Mutating an antibody against a BFN domain-containing protein

The target is a BFN domain-containing protein, or possibly one domain of it: MAVRVKARVRSGGNEIIGYALVNSGYETDSPELLVPSEMAEALGVYPNVKEAVVERYRAVGGSEVRMLRLREAGEVEVLAEGRSSQPVRCDLVVSEGEDELIISDKLASKLGIVIIDPGEGVWCFRDELGKRERR

The starting antibody Fv, with heavy (H:) and light (L:) chains each numbered sequentially, is: VH: QVQLVQSGAEVKKPGASVKVSCKASGYTFKYGYMHWVRQAPGQRPEWMGWIIPIDGETKYSQKFQDRVNLTRDTSASTVFMELINLRFEDTAIYYCIRGGSAGPWGQGTLVTVSS VL: EIVLTQSPLSLPVTLGQPASISCRSSQDLDEELVDNSLNWFQQRPGQSPRRLIYKVSERDSGVPDRFSGSGSGTDFTLRISRVEAEDIGVYYCMQNGGLPYTFGQGTRLEIK

Co-folded model of the target and the binder:
């Protein structure tokens, strides 16, 4: 079990709402959101990607995976019971074959997410530390 | 192609209720959200609320929150708007609208409240 | 609740001439985000509204480039550089920056 949050993702006059995995092992230089291709289509940013940067990754077992980066194309807001986070601007990284949104560690930090118990999926906002826990 | 198809026109008496359906196709229903807006004759559109299909969460305009109920059936890609205790001023065209996109709106459902 | 006030409410124009519609918000609309909170809709006779402009100035796909939006803070403008017969209808500004979402009163565009 892992920390998942409900997120609103906006881009180019479109938006979607879905659950996002908060992955502390997703280290990046800047805030970014990994977006499954199905969700990117719903957001209107895929497959007609004119200004994307193609990035290549080596998967376990040596196969090559390509992802499409849309720089600063997205805005993410965490939706929680009784409140939401501040919206945060980020890159959108479109991945084929993924089935959920994935929040990078830099994006999680800017969204104010604190992981309390990853095994039980427990988290809070930074300003709620020691006061409230969420699942 | 994205399409929102609403149920047909209704005539109701004051004090009754109405339930309007909106069936979505041509996009992934669960990742969006759905607005409901009404437009009385000669008036500006009036936002009533929205529903998030993935978990059924709703937000209502304070004007309507005591009388409106939004629900969904994810397996049928359908949203329902129920308005209770109808009044003459509830006579309007009711629209569902795919949230977070340019369009389209549903075709509209005329609800007429008359005695 | 954020009140949007449009002017003029009725706008007779000659074909081929420019048209300009103003929308004033009772509160500053949030400009800290990528997407601004002010939109413009067109409602042709007998049809549902269609979004023309989002994020103050961005045209939706398929909207002719004769339509443009501008403004900031509380003052916003929709411009049509050369009015065509198909542009007849009612134009609404709409804000989605705060709940409840609200529309302006509408501006009826008519050909003289």
């Amino acid at each position: 079990m892992a920390v998942r949050v409900k997120a609103r993702v906006r881009s180019g006059g479109n938006e979607i709402i879905g659950y996002a995995l908060v992955n502390s092992g997703y280290e990046t230089d800047s805030p970014e959101l990994l977006v499954p291709s199905e969700m990117a289509e719903a957001l209107g940013v895929y497959p007609n990607v004119k200004e994307a940067v193609v990035e290549r990754y080596r998967a376990v077992g040596g196969s090559e995976v390509r992802m499409l980066r849309l720089r600063e194309a997205g805005e993410v807001e965490v939706l929680a019971e009784g409140r939401s986070s501040q919206p945060v601007r980020c890159d959108l990284v479109v991945s084929e074959g993924e089935d959920e949104l994935i929040i990078s560690d830099k994006l999680a930090s800017k969204l104010g997410i604190v992981i309390i118990d990853p095994g039980e999926g427990v988290w809070c906002f930074r300003d709620e530390l020691g006061k409230r826990e969420r699942r | 192609q994205v399409q929102l198809v609403q149920s047909g026109a209704e005539v109701k008496k004051p004090g009754a209720s109405v339930k309007v359906s909106c069936k979505a196709s041509g996009y992934t229903f669960k990742y969006g959200y759905m607005h409901w807006v009404r437009q009385a004759p000669g008036q500006r559109p009036e936002w009533m609320g929205w529903i998030i299909p993935i978990d059924g969460e709703t937000k209502y305009s304070q004007k309507f929150q005591d009388r409106v109920n939004l629900t969904r059936d994810t397996s049928a890609s359908t949203v329902f708007m129920e308005l209770i205790n109808l009044r003459f001023e509830d006579t309007a065209i009711y629209y569902c609208i795919r949230g977070g996109s340019a369009g389209p709106w549903g075709q509209g459902t005329l609800v007429t409240v008359s005695s | 609740e954020i009140v949007l006030t449009q002017s003029p409410l009725s706008l007779p124009v000659t074909l081929g001439q420019p048209a300009s519609i103003s929308c004033r918000s009772s509160q500053d609309l949030d400009e800290e985000l990528v997407d601004n909170s002010l939109n413009w809709f067109q409602q042709r006779p007998g049809q549902s509204p269609r979004r023309l402009i989002y994020k103050v100035s961005e045209r939706d796909s398929g909207v002719p480039d004769r339509f443009s939006g501008s403004g900031s803070g509380t003052d916003f403008t929709l411009r049509i550089s050369r009015v065509e017969a198909e542009d007849i209808g009612v134009y609404y500004c709409m804000q989605n920056g705060g709940l409840p979402y609200t529309f302006g009163q509408g501006t009826r565009l008519e050909i003289k």

All structures and outcomes here come from computational prediction, and none has been tested experimentally.

The first trial changes H:Glu57 to Gln, in CDR-H2, where the glutamate forms a salt bridge with the target's Lys6 (target residues carry no prefix). Is that a gain, a loss or neutral for predicted binding? A loss. The variant cannot be placed reliably on the target. Glutamine has a similar shape but no charge, so the attraction to Lys6 probably matters.

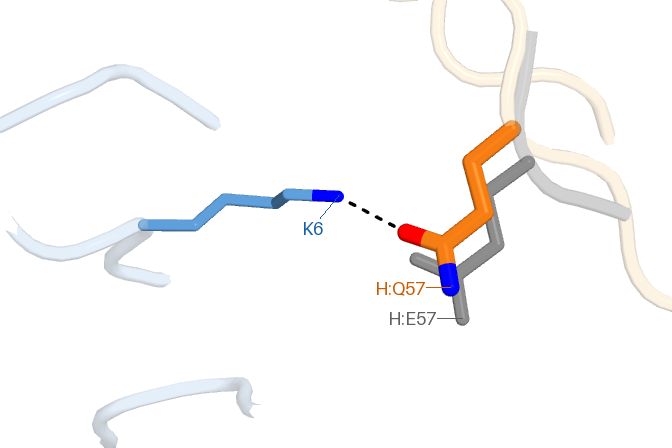
H:Glu57 to Gln beside Lys6, with the old side chain gray, the new one orange and target residues blue. Throughout, dashed lines are the polar contacts of just the one model drawn; the description keeps to bonds found in a majority of the models.

Suppose we change L:Leu33 to Phe and L:Tyr54 to Ser. The CDR-L1 leucine grazes Glu75 and Pro87, while the framework tyrosine lies against Gly12 and Gly13 and hydrogen-bonds to the Gly12 backbone. Would predicted binding be poorer? Yes, and the binding geometry becomes uncertain. Serine may be too small to cover that glycine loop, though either mutation could be responsible.

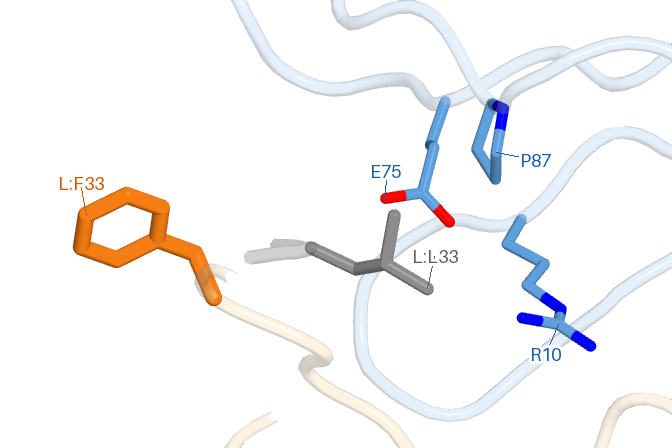
L:Leu33 to Phe, overlaid on the parent's pose, near Arg10, Glu75 and Pro87.

In CDR-H1, H:Tyr33 rests on Glu15 and Ile17 and hydrogen-bonds to Glu15. Does H:Tyr33 to Ile improve predicted binding, or is it a liability? It improves it greatly, and this becomes the parent sequence. Isoleucine still touches both residues. H:Gly100 loses its backbone bond to Glu15, but H:His35 now hydrogen-bonds to that glutamate, and L:Tyr101 to Arg8 and Arg10. The smaller side chain plausibly lets its neighbours settle closer.

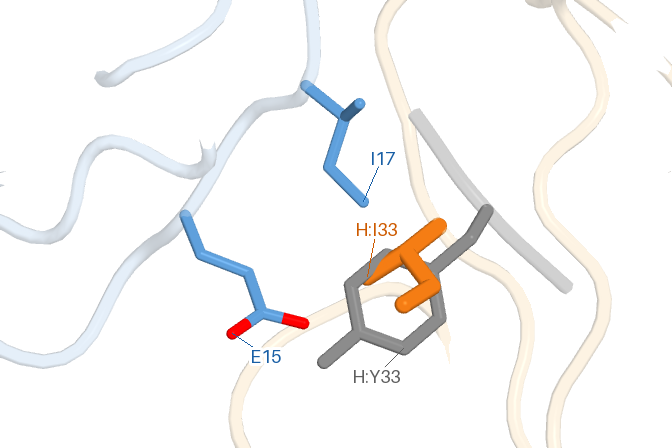
H:Tyr33 to Ile with Glu15 and Ile17.

Now take H:Ile33 to Arg, H:Asp55 to Asn and L:Asn36 to Asp. Besides the isoleucine's packing, this involves H:Asp55's salt bridge to Lys6 and hydrogen bond to Tyr19, and L:Asn36's faint contact with Glu75. Is the prediction a gain, a loss or neutral? A large loss, with no dependable pose. Each mutation is suspect: arginine brings bulk and positive charge near Arg8, asparagine removes a charge partner of Lys6, and aspartate may repel Glu75.

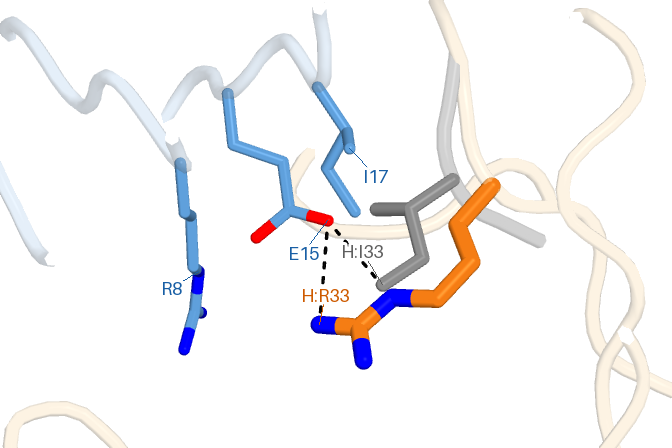
H:Ile33 to Arg with Arg8, Glu15 and Ile17.

Suppose H:Tyr31 to Arg, H:Ile33 to Val and L:Tyr101 to Arg come together. H:Tyr31 nestles against Ile16, Glu38, Met39 and Ala42 and pairs backbones with Ile17; H:Ile33 covers Glu15 and Ile17; L:Tyr101 bonds to Arg8 and Arg10. Would we expect a poorer binder? Yes, and it docks differently. H:Arg31 lands near the like-charged Arg4, H:Val33 meets Glu38 and Met39, and L:Arg101 pairs with Glu41. Losing both tyrosines may unseat the original arrangement.

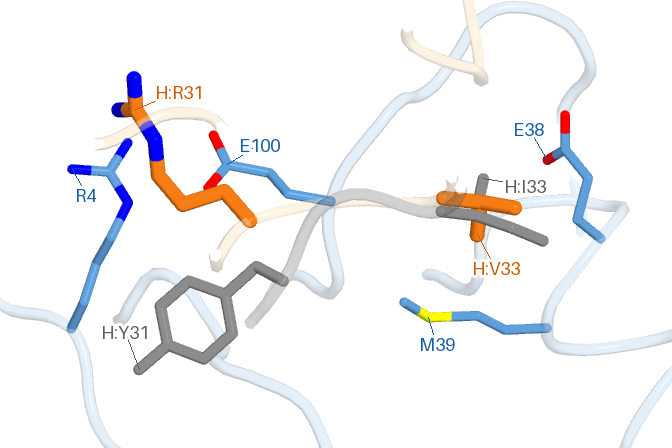
H:Tyr31 to Arg and H:Ile33 to Val, with the parent overlaid on the variant's pose, near Arg4, Glu38, Met39 and Glu100.

L:Ser37, in CDR-L1, has no lasting contact with the target. Does L:Ser37 to Glu help predicted binding or hurt it? Neither, and the parent sequence stays. The glutamate forms a salt bridge with Arg10, and L:Lys55 gains one with Glu75, but the new carboxylate also sits near Glu75. Attraction and repulsion may roughly cancel.

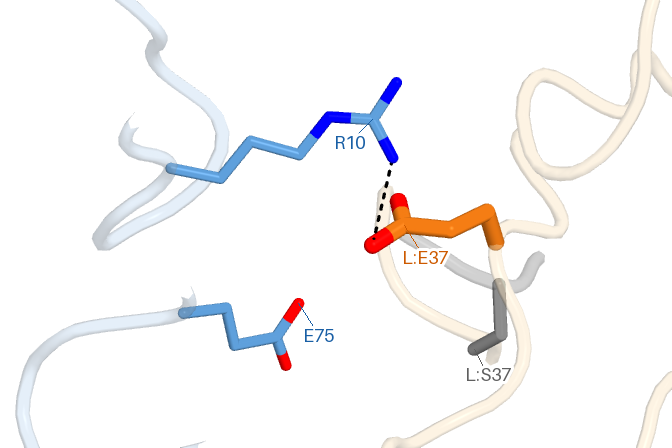
L:Ser37 to Glu with Arg10 and Glu75.

The next trial combines H:Glu57 to Asp, L:Glu31 to Asn and L:Glu58 to Asp. Only H:Glu57 has a steady partner, Lys6. Should we predict a gain, a loss or no change? A gain, and all three are carried forward. Aspartate keeps the salt bridge, while the light-chain positions still make no steady contact. H:Gly100 regains its bond to Glu15 as H:Ile33 and H:His35 let go of that residue. These contacts do not explain the improvement.

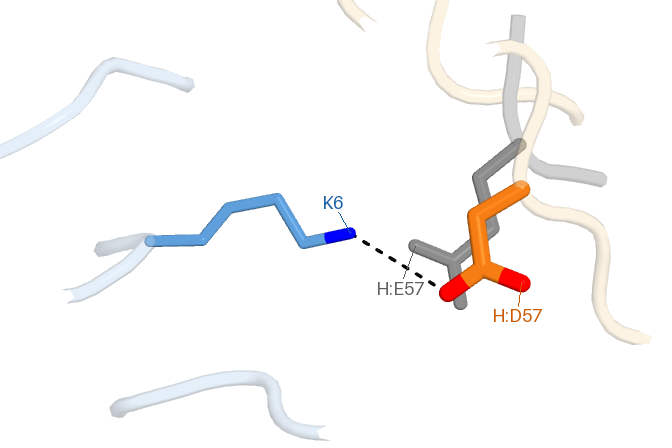
H:Glu57 to Asp with Lys6.

Suppose we make H:Ile33 to Tyr and L:Asp58 to Glu, restoring two starting residues. The isoleucine now touches Ile17, and the aspartate has no steady partner. Would modelled binding suffer? Yes, severely, and no convincing pose emerges. The tyrosine is the likelier cause, since replacing it alone helped so much earlier.

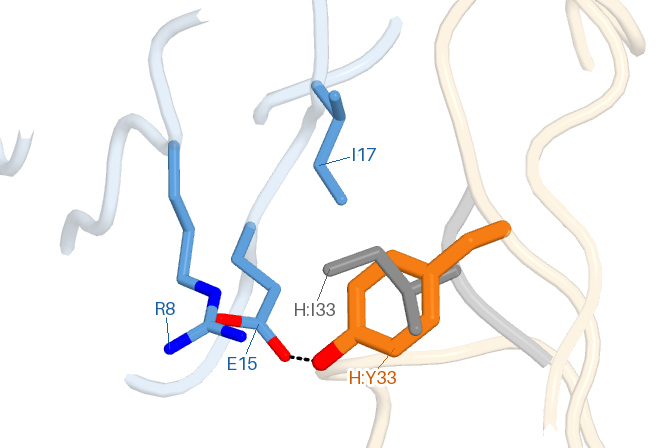
H:Ile33 to Tyr with Arg8, Glu15 and Ile17.

H:Ile52, in CDR-H2, leans on Lys6 and Ile17, and L:Leu33 on Gln86 and Pro87. Are H:Ile52 to Glu and L:Leu33 to Asp a predicted improvement or a liability? An improvement, and both enter the parent sequence. H:Glu52 adds a salt bridge to Lys6 while still touching Ile17, and L:Asp33 makes a backbone hydrogen bond with Arg89. H:Thr28 bonds to Glu38, and H:Ile33 and H:His35 return to Glu15 as H:Gly100 releases it. Acids seem to suit these basic neighbours, although we cannot divide the credit.

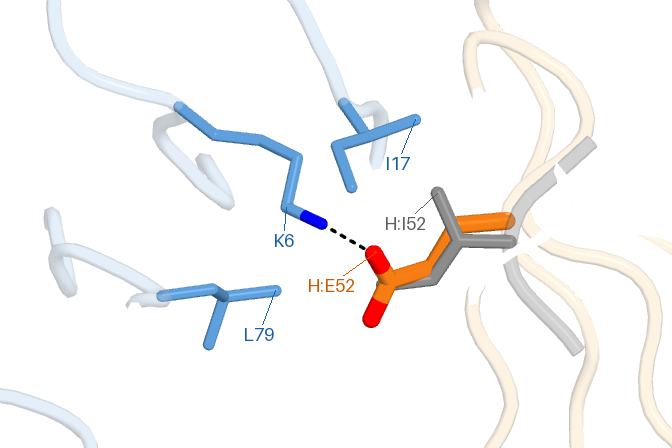
H:Ile52 to Glu with Lys6, Ile17 and Leu79.

Consider H:Ser101 to Asn, L:Ser37 to Glu and L:Gly97 to Leu. The CDR-H3 serine brushes Gly13, and both light-chain residues brush Arg10. Gain, loss or neutral in the prediction? A loss. L:Glu37 again pairs with Arg10 near Glu75, but the other two make no steady contact, and L:Asp35 loses its backbone bond to Glu75. Since L:Glu37 alone was neutral in an earlier parent, its companions may be the cost.

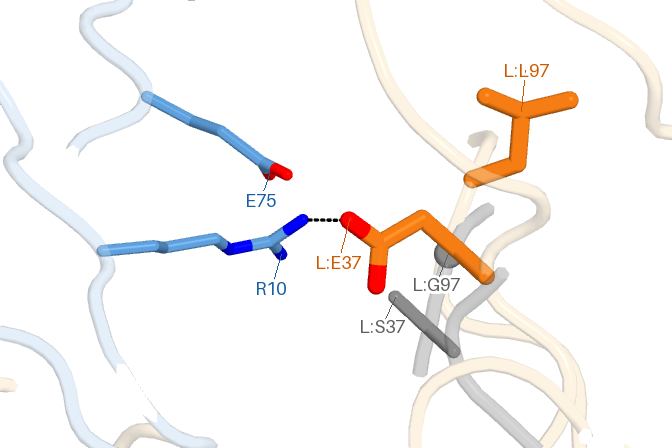
L:Ser37 to Glu and L:Gly97 to Leu with Arg10 and Glu75.

Suppose we make H:Ile33 to Glu, H:Glu52 to Ile and L:Asp33 to Leu. At present H:Ile33 sits against Arg8, Glu15 and Ile17, H:Glu52 pairs with Lys6, and L:Asp33 bonds to Arg89. Is a poorer binder expected? Yes, much poorer. The two reversions give up those polar links. H:Glu33 reaches Arg8 but lies beside the like-charged Glu15, and the hydrogen bonds from H:His35, L:Asp35 and L:Tyr101 disappear. The drop exceeds what the reverted pair had gained, suggesting that the acid also fits badly.

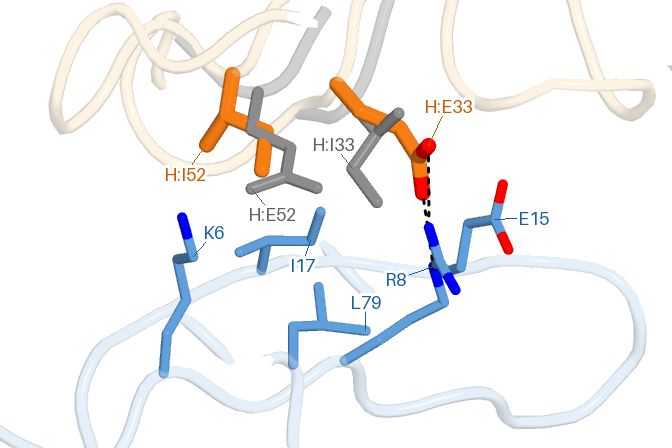
H:Ile33 to Glu and H:Glu52 to Ile with Lys6, Arg8, Glu15, Ile17 and Leu79.

L:Asn96, in CDR-L3, makes a backbone hydrogen bond with Arg10. Is L:Asn96 to Ser an asset or a liability for computed binding? A liability. That bond survives and L:Val34 picks up Val88, but L:Asp33 loses Arg89 and H:Ile54 loses Gly18. Asparagine may help shape the loop, though the contacts give no direct explanation.

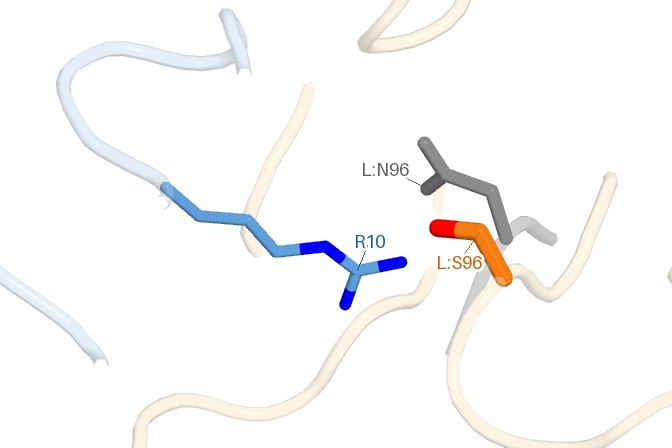
L:Asn96 to Ser with Arg10.

In CDR-H3, H:Ala102 sits against Asn14. Would you call H:Ala102 to Leu a predicted gain, a loss or neutral? A large loss. Leucine makes no steady contact, and although L:Lys55 pairs with Glu75, H:Thr28 loses Glu38, H:Ile33 loses Arg8 and H:His35 loses Glu15. The larger side chain probably does not fit and shifts the binder.

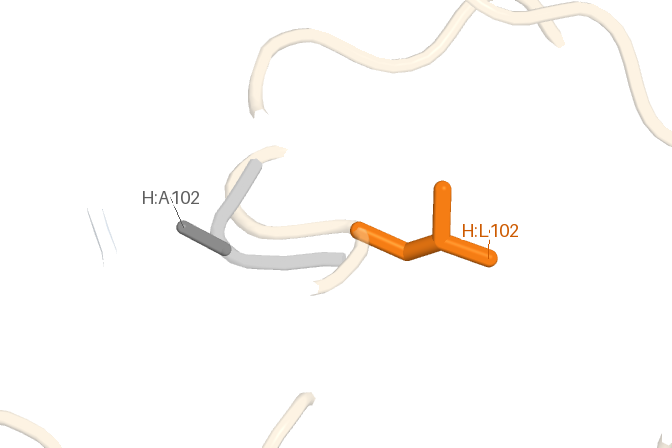
H:Ala102 to Leu, with the parent overlaid on the variant's pose and no target residue near enough to draw.

Suppose we change H:Gly32 to Leu and L:Gly97 to Leu. The first glycine has no steady contact, and the second skims Arg10. Would predicted binding weaken? Yes, greatly. H:Leu32 finds Ile16 and Ala42, while L:Leu97 holds nothing steadily. Next door, H:Ile33 loses Arg8 and Glu15, and H:His35 loses Glu15. The added bulk may distort loops that rely on glycine.

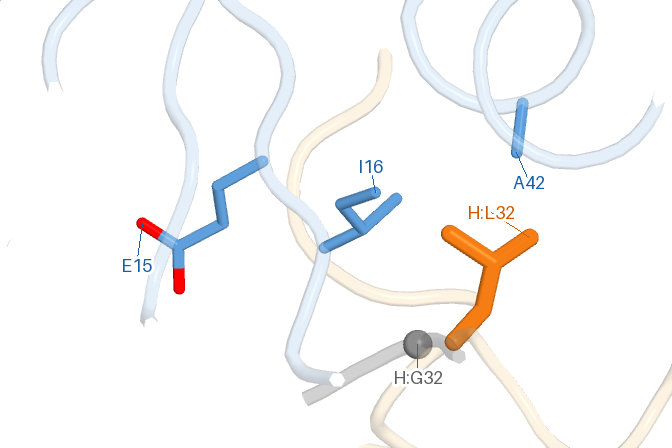
H:Gly32 to Leu with Glu15, Ile16 and Ala42.

H:Gly99 lightly touches Glu15, L:Val34 rests on Glu75 and Pro87, and L:Lys55 just reaches Gly13. Do H:Gly99 to Glu, L:Val34 to Tyr and L:Lys55 to Glu improve predicted binding or harm it? They harm it badly, leaving the pose unresolved. The new acids could repel Glu15 and Glu75, and tyrosine could crowd the valine's site, but this trial cannot separate them.

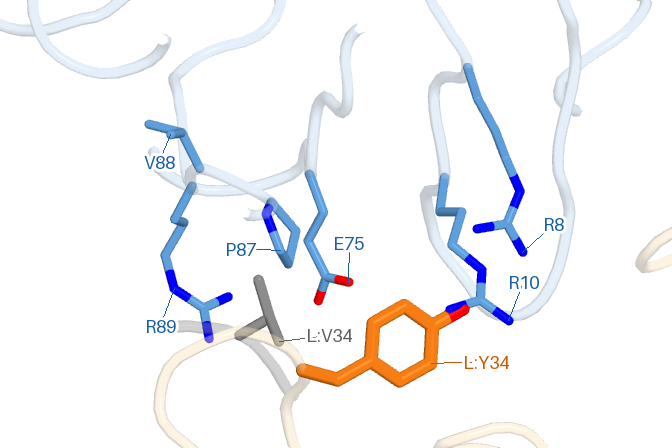
L:Val34 to Tyr, overlaid on the parent's pose, near Arg8, Arg10, Glu75, Pro87, Val88 and Arg89.

Neither L:Gly98 nor L:Leu99, in CDR-L3, holds the target steadily. Are L:Gly98 to Gln and L:Leu99 to Val a predicted gain, a loss or neutral? Neutral, so the parent sequence stays. Neither new residue engages the target, and only a few packing contacts elsewhere shift, which suggests this stretch tolerates change.

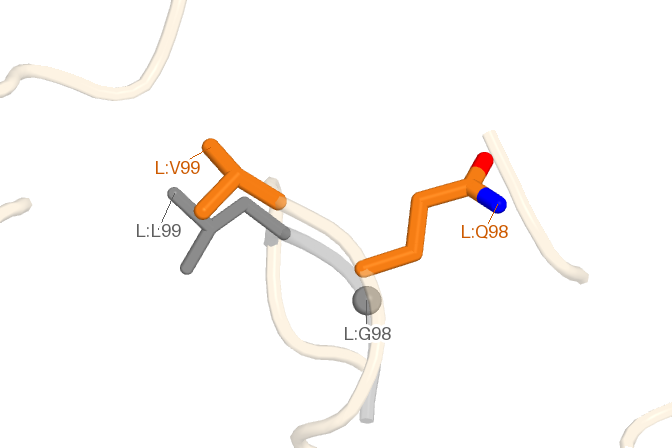
L:Gly98 to Gln and L:Leu99 to Val, with no target residue near enough to draw.

The best design overall carries H:Tyr33 to Ile, H:Ile52 to Glu, H:Glu57 to Asp, L:Glu31 to Asn, L:Leu33 to Asp and L:Glu58 to Asp. It is predicted to bind far better than the start, with a confidently modelled interface.

Its sequence is: VH: QVQLVQSGAEVKKPGASVKVSCKASGYTFKYGIMHWVRQAPGQRPEWMGWIEPIDGDTKYSQKFQDRVNLTRDTSASTVFMELINLRFEDTAIYYCIRGGSAGPWGQGTLVTVSS VL: EIVLTQSPLSLPVTLGQPASISCRSSQDLDNEDVDNSLNWFQQRPGQSPRRLIYKVSDRDSGVPDRFSGSGSGTDFTLRISRVEAEDIGVYYCMQNGGLPYTFGQGTRLEIK

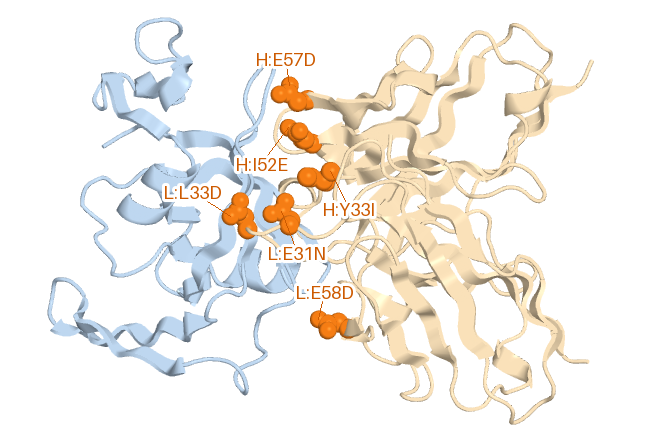
The final complex, with the target pale blue, the binder pale orange and side chains that differ from the start as orange spheres.

So what does this target want? The predictions favor acids around Lys6, supplied by H:Glu52, H:Asp55 and H:Asp57. Over Glu15 and Ile17 they favor a medium, branched hydrophobic residue, H:Ile33, the clearest single improvement, with H:His35 hydrogen-bonding alongside. The best design also keeps aromatics at H:Tyr31 against Ile16 and the Glu38 to Ala42 helix, at L:Tyr54 over the glycine loop, and at H:Trp50 and L:Tyr101 beside Arg8, though none was tested alone. L:Asp33 and L:Asp35 meet Arg89, and asparagine is preferred to serine at L:96.

The predictions argue against neutralizing H:57, placing tyrosine at H:33 or enlarging H:Ala102. On the weaker evidence of combined mutations, they also discourage charge at H:33, acids near Glu15, and bulk at H:Gly32 or L:Gly97. A new salt bridge or hydrophobic contact seems to pay only when the surrounding interface holds together.